Interviewer: The target is a thiol-disulfide isomerase or thioredoxin from Alteromonadaceae: MRHFSRITRKLCLPVLIVTTLLTQGVMAKQPAPDLLLTTATGQHKLSDYQGQVVYLDFWASWCKPCQRSFPWMNAMQQKYAGRGFTVVAINVDTDRKLADQFLAMLPATFPVAFDPEGTAPALYKVPGMPTSYLIDHTGQLRLAHQGFHIQKQNQYEQEIVTLLEEMESSQ

The starting design is an 80-residue minibinder: MEEVIRLRSLEEMEEYLREFRRRRGDRAMTEAQLEEALRLVRRLHRREPDDASNFVVIPDGDSLSIMYGKEVAERALERR

Backbone model:
């Protein structure tokens, strides 16, 4: 008499598949470090922009290439804000008057934060000036630019459009 | 044409900035702006002292970009 000896050894494969998927989820992502942003009108966090594509720009008053990037950033803000895009520009001058003189010549239509203590560039390990980052709608760092090259403006804009299309496709 | 200049110490980088202002005058960089640029390069050096031979400057007329670090220096030099 026997009766139970059937069957029990073909179920190991599903467990291995589930384990493999979990190890993929452990791969590091590059979330943008959160920042306290001090603007002329108050304070908020970089994480408050979740759900938008963010062009995070580090600039200084002595940075002439930053003078070339500001008109382009204003144009991108105007063109793409309705699609969920924003520039966030972080000033690193220790003397606020120098930043204010720059902004008087080149007004920003986008948020400008002031970081005289250098907390934000330290967190981002900003290697110099100018430096910019592109952050997707989920808060991940996707691209970094060292310098601003006028001949690459179409490439920079296409990178923004690609992330906007990615966001729109996820909805 | 983009010229890439590598400077091999904080002292060389600071002297480059002072000379840049001296040669090009206030239109390129005021005295107050020079002090801000010097603060930046000192802060970069303090953050990563072992990279002191990897200051990179990319001048363009009266403007310049400043980069610091082995990886960014190598990338900038490859684009010459």

How does it sit?

Designer: Its second helix lies across the target's Trp62, Thr94 and Leu98, while its third strand makes backbone hydrogen bonds with the target's Pro127 and Met129. All structures and binding changes here are computed, not measured, and reflect how a prediction model rates each interface.

Interviewer: Each step mutates the template, the best binder so far. What about tyrosine 68 to lysine, where the backbone bonds to target Pro127?

Designer: It scores below the template. The backbone bond survives, but binder Leu64 loses its packing against target Trp62. Lysine may support this strand less well.

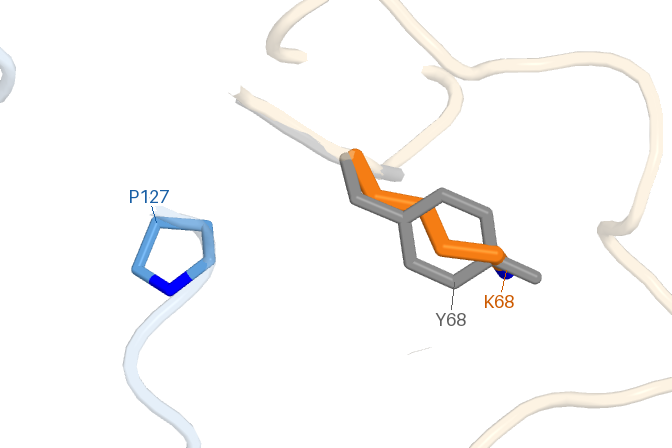
Tyrosine 68 to lysine beside target Pro127, with the old side chain gray, the new orange and target residues blue. Here and below, any dashes link polar atoms that lie close in one sampled model; the text follows the consensus of the predictions, so the two can differ.

Interviewer: Next come leucine 40 to methionine, leucine 64 to isoleucine and isoleucine 66 to tyrosine. All the old residues touch target Trp62, and Leu40 and Ile66 also meet target Met129.

Designer: This variant is predicted to bind far more weakly. Met40 keeps its contacts, but Ile64 leaves Trp62 and Tyr66 loses the backbone bond to Met129. The bulky ring may disturb strand pairing, though no mutation is isolated.

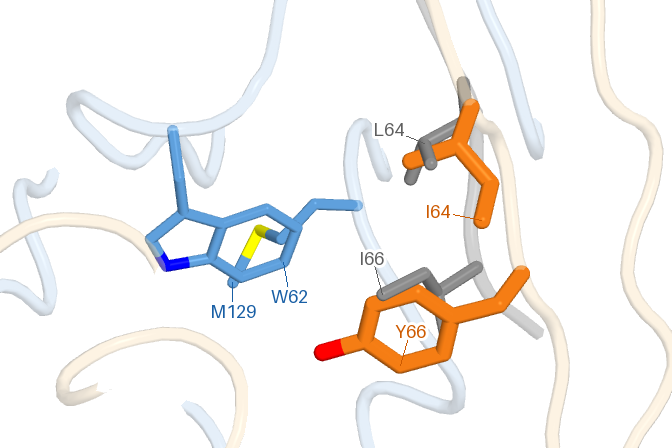
Isoleucine 66 to tyrosine and leucine 64 to isoleucine, with target Trp62 and Met129.

Interviewer: And serine 63 to alanine, on the strand against target Lys64 and Pro65?

Designer: That is predicted to strengthen binding, and it becomes the template. Alanine keeps those contacts, although binder Leu64 eases off target Trp62. A methyl group probably suits the nonpolar proline ring and lysine stem better than a hydroxyl does.

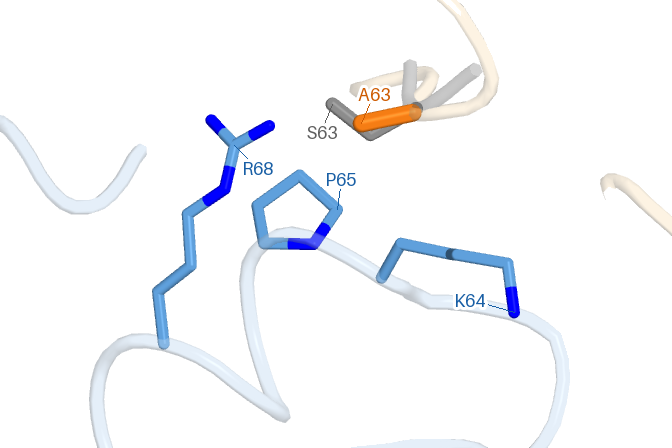
Serine 63 to alanine, with target Lys64, Pro65 and Arg68.

Interviewer: What about aspartate 62 to glycine, in a loop that only grazes target Lys64?

Designer: It scores far below the template. Glycine also just grazes Lys64, while binder Met29 loses target Trp62 and binder Met67 gains target Gly128. Extra flexibility may unsettle the turn leading into the third strand.

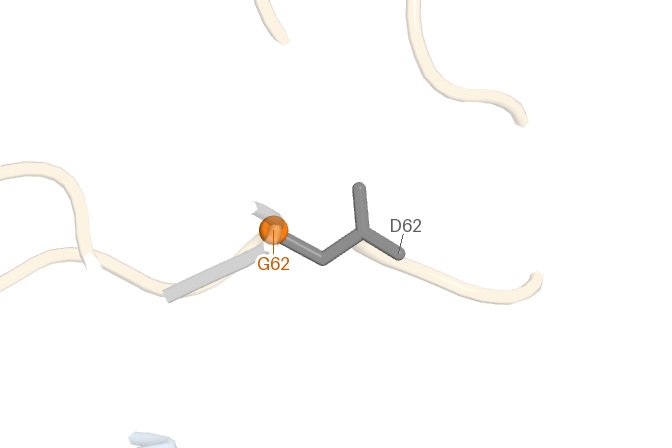
Aspartate 62 to glycine, with no target residue close enough to draw.

Interviewer: Glutamate 78 to alanine, in the third helix, without steady target contact?

Designer: Predicted binding is about the same, so the template stays. Alanine makes no contact either, and binder Val72 parting from target Gln146 seems to matter little.

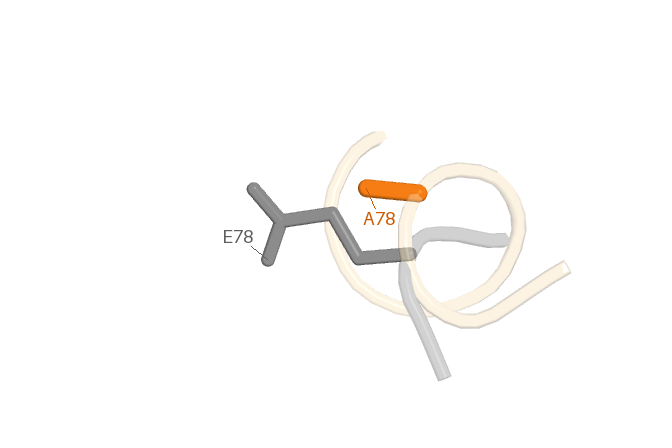
Glutamate 78 to alanine, with no target residue in drawing range.

Interviewer: Alanine 32 to valine, where the second helix rests on target Leu98?

Designer: The mutation is predicted to weaken binding. Valine still meets Leu98, but binder Gln33 stops packing against target Ser61. The branched side chain may nudge a closely fitted helix.

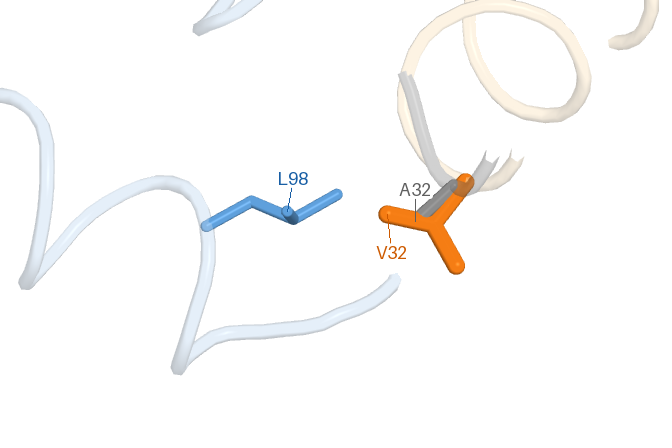
Alanine 32 to valine, with target Leu98.

Interviewer: Now aspartate 60 to glutamate, leucine 64 to glutamate and isoleucine 66 to leucine. Asp60 forms a salt bridge with target Arg68, Leu64 brushes target Trp62 and Pro65, and Ile66 lies against Trp62.

Designer: Together they score below the template. Glu60 trades the salt bridge for a backbone hydrogen bond and reaches target Gly147 and Phe148. Glu64 skims Pro65, and Leu66 keeps its strand pairing but loses Trp62. The new contacts apparently fail to repay the losses.

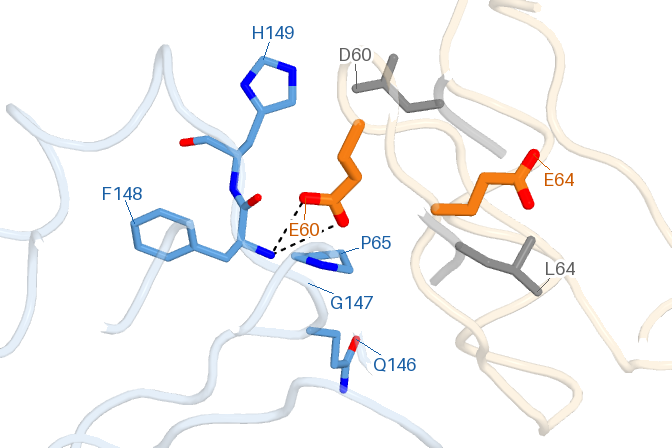
Aspartate 60 to glutamate and leucine 64 to glutamate, with the old binder laid onto the new pose near target Pro65, Gly147 and Phe148.

Interviewer: Arginine 80 to glutamine, at the chain's end, with no lasting target contact?

Designer: It scores about level and is not kept. Glutamine also stays clear of the target, which probably explains the indifference.

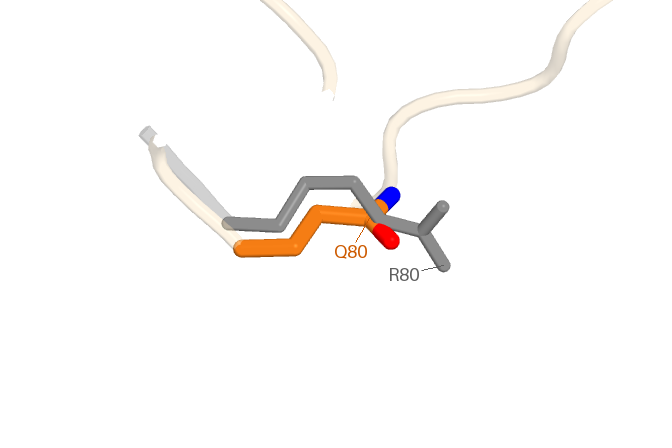
Arginine 80 to glutamine, with no target residue near enough to show.

Interviewer: Take arginine 47 to leucine, isoleucine 66 to phenylalanine and arginine 79 to valine. Arg47 bonds to the backbone of target Pro121 and Val126, Ile66 meets target Trp62 and Met129, and Arg79 sits near the like charge of target Lys152.

Designer: The combination is predicted to bind much more weakly. Phe66 keeps its contacts and adds target Gly128, and Val79 sits clear. Leu47 touches target Ala122 but cannot make arginine's hydrogen bonds, a plausible cause that this step does not isolate.

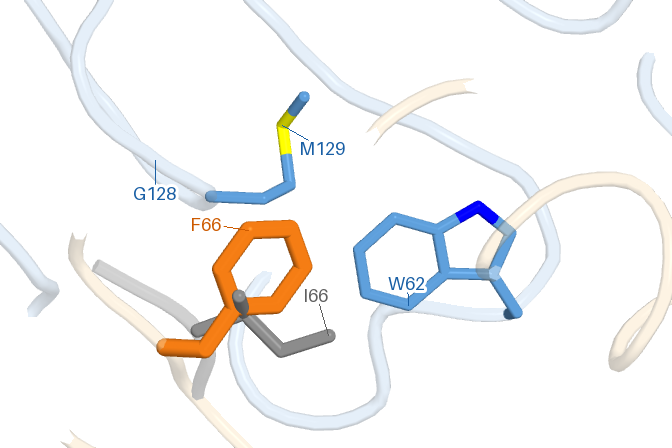
Isoleucine 66 to phenylalanine, with target Trp62, Gly128 and Met129.

Interviewer: What of alanine 32 to valine, glutamine 33 to threonine and alanine 37 to tryptophan? Ala32 touches target Leu98, Gln33 bonds to target Ser61, and both Gln33 and Ala37 touch target Trp62.

Designer: They score far below the template. The model cannot place this binder reliably, so its contacts are unknown. Tryptophan may simply not fit where alanine meets Trp62, though the other mutations could contribute.

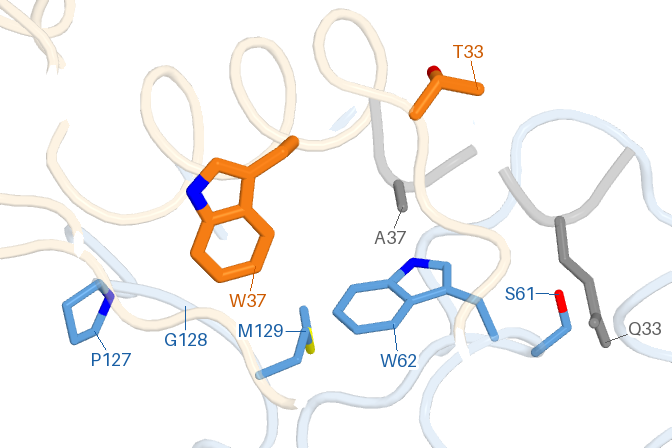
Glutamine 33 to threonine and alanine 37 to tryptophan, laid onto the earlier pose near target Ser61, Trp62 and Met129.

Interviewer: Then leucine 40 to tyrosine, leucine 64 to methionine and methionine 67 to arginine? Leu40 sits against target Trp62 and Met129, Leu64 hardly reaches the target, and Met67 touches target Gln146.

Designer: These are predicted to weaken binding. Tyr40 and Arg67 add hydrogen bonds to the backbone of target Gly128 and Gln146, respectively, while Met64 stays marginal. But binder Met29 loses Trp62 and binder Leu44 loses target Pro127, suggesting that the larger residues displace existing packing.

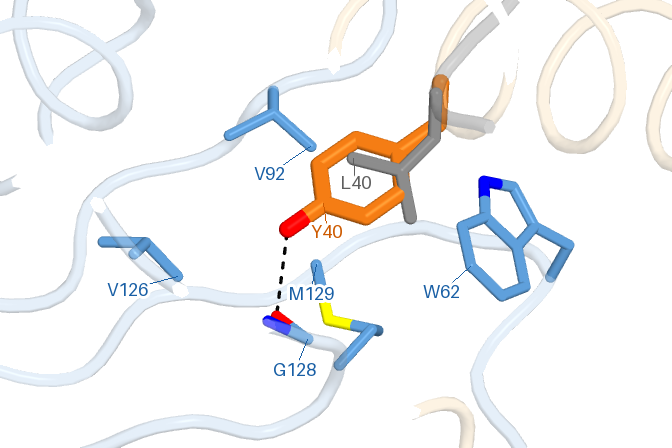
Leucine 40 to tyrosine, with target Trp62, Val92, Gly128 and Met129.

Interviewer: How about aspartate 26 to glutamate, alanine 63 to serine and methionine 67 to tryptophan? Asp26 has no steady partner, Ala63 touches target Lys64 and Pro65, and Met67 touches target Gln146.

Designer: The variant scores far lower than the template. Glu26 stays free, and Trp67 spreads over target Pro127 through Pro130, but Ser63 loses Pro65 and binder Met29 loses target Trp62. Restoring serine probably costs something, so tryptophan's own effect is unclear.

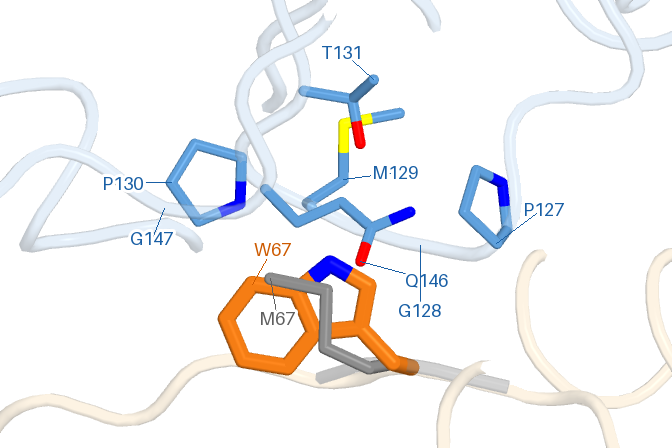
Methionine 67 to tryptophan, with target Pro127 through Thr131, Gln146 and Gly147.

Interviewer: Isoleucine 66 to proline, where the strand touches target Trp62 and pairs with target Met129?

Designer: Predicted binding is far weaker, and no dependable pose emerges. Proline lacks a backbone amide hydrogen and fits strands poorly, so it likely breaks the pairing.

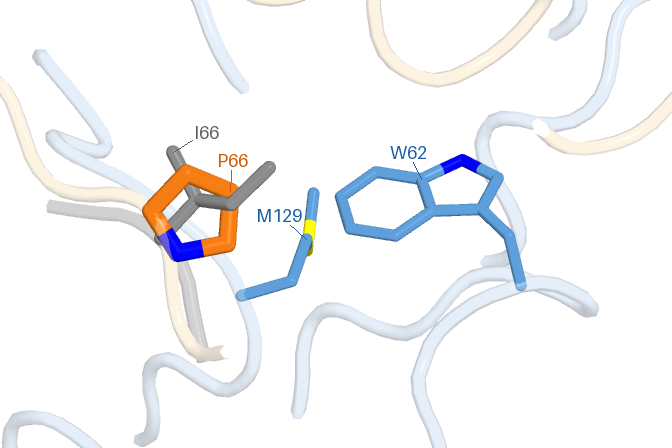
Isoleucine 66 to proline, with target Trp62 and Met129.

Interviewer: Next are methionine 67 to phenylalanine, tyrosine 68 to isoleucine and alanine 76 to leucine. Met67 touches target Gln146, Tyr68 pairs with target Pro127, and Ala76 has no steady contact.

Designer: This variant is predicted to bind more tightly and becomes the template. Phe67 covers target Pro127 through Pro130 as well as Gln146, Ile68 keeps the backbone bond, and Leu76 stays off the target. Binder Arg75 gains a hydrogen bond to Gln146. A flat ring may suit this patch, and isoleucine favors strands, but the credit cannot be divided.

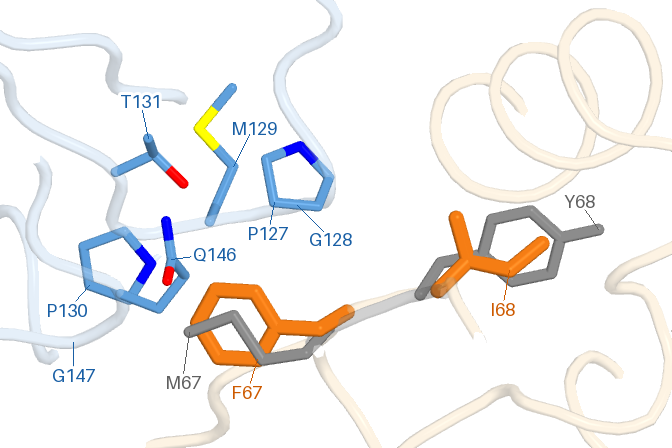
Methionine 67 to phenylalanine and tyrosine 68 to isoleucine, with target Pro127 through Thr131, Gln146 and Gly147.

Interviewer: Aspartate 50 to glutamate, in a loop without a steady target partner?

Designer: The prediction is essentially unchanged, and the template stands. Glutamate keeps the charge and finds no partner either.

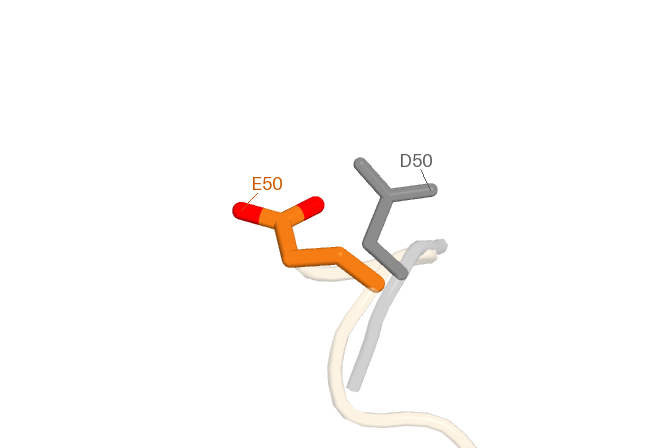
Aspartate 50 to glutamate, with no target residue close enough to draw.

Interviewer: And methionine 13 to alanine, arginine 24 to tyrosine and proline 59 to valine? These first-helix and second-strand residues lack steady target contacts.

Designer: They score about even with the template and are not carried forward. The replacements also stay off the interface, which is probably why.

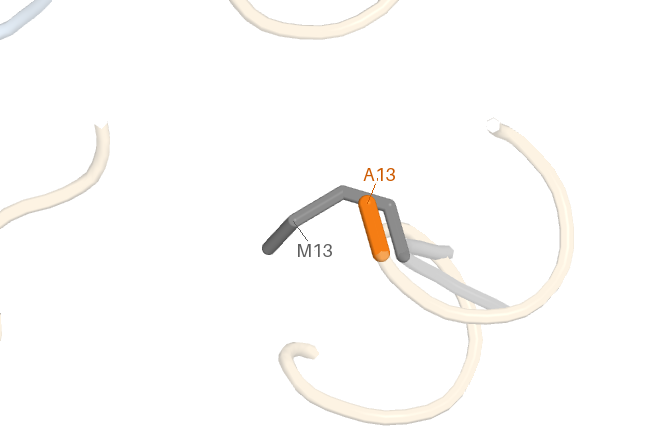
Methionine 13 to alanine, with no target residue in drawing range.

Interviewer: Which design comes out best?

Designer: The one carrying serine 63 to alanine, methionine 67 to phenylalanine, tyrosine 68 to isoleucine and alanine 76 to leucine. It has a confidently modelled interface and is predicted to bind more tightly than the start: MEEVIRLRSLEEMEEYLREFRRRRGDRAMTEAQLEEALRLVRRLHRREPDDASNFVVIPDGDALSIFIGKEVAERLLERR

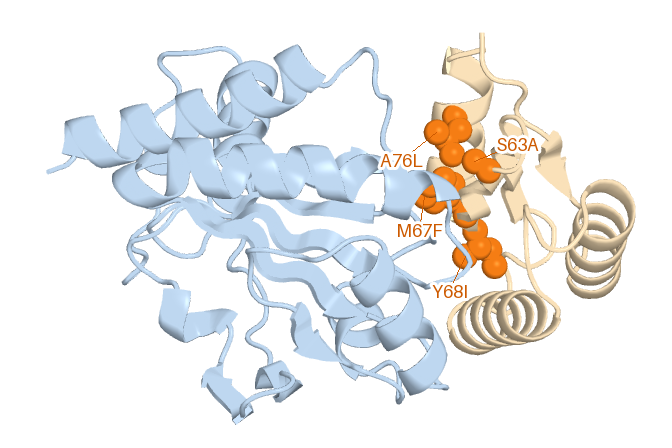
The final complex, with the target pale blue, the binder pale orange and the changed side chains as orange spheres.

Interviewer: So what does this target want from a binder?

Designer: The predictions favor a strand paired with target Met129 and Pro127 through binder positions 66 and 68. Along it they favor alanine at 63, isoleucine at 66 against target Trp62 and, as a set with Leu76, phenylalanine at 67 and isoleucine at 68.

On the binder's second helix, they favor keeping small Ala32 and Ala37, nonpolar Leu40 and Leu44, and Gln33, Glu36, Arg43 and Arg47 for hydrogen bonds to the target's backbone. Binder Asp60 supplies the salt bridge to target Arg68.

They disfavor glycine at binder position 62, proline at 66, lysine at 68 and valine at 32. Aromatic residues at 37, 40 or 66 are suspect, though seen only in combinations. Added contacts tend not to pay when packing around target Trp62 is lost with them.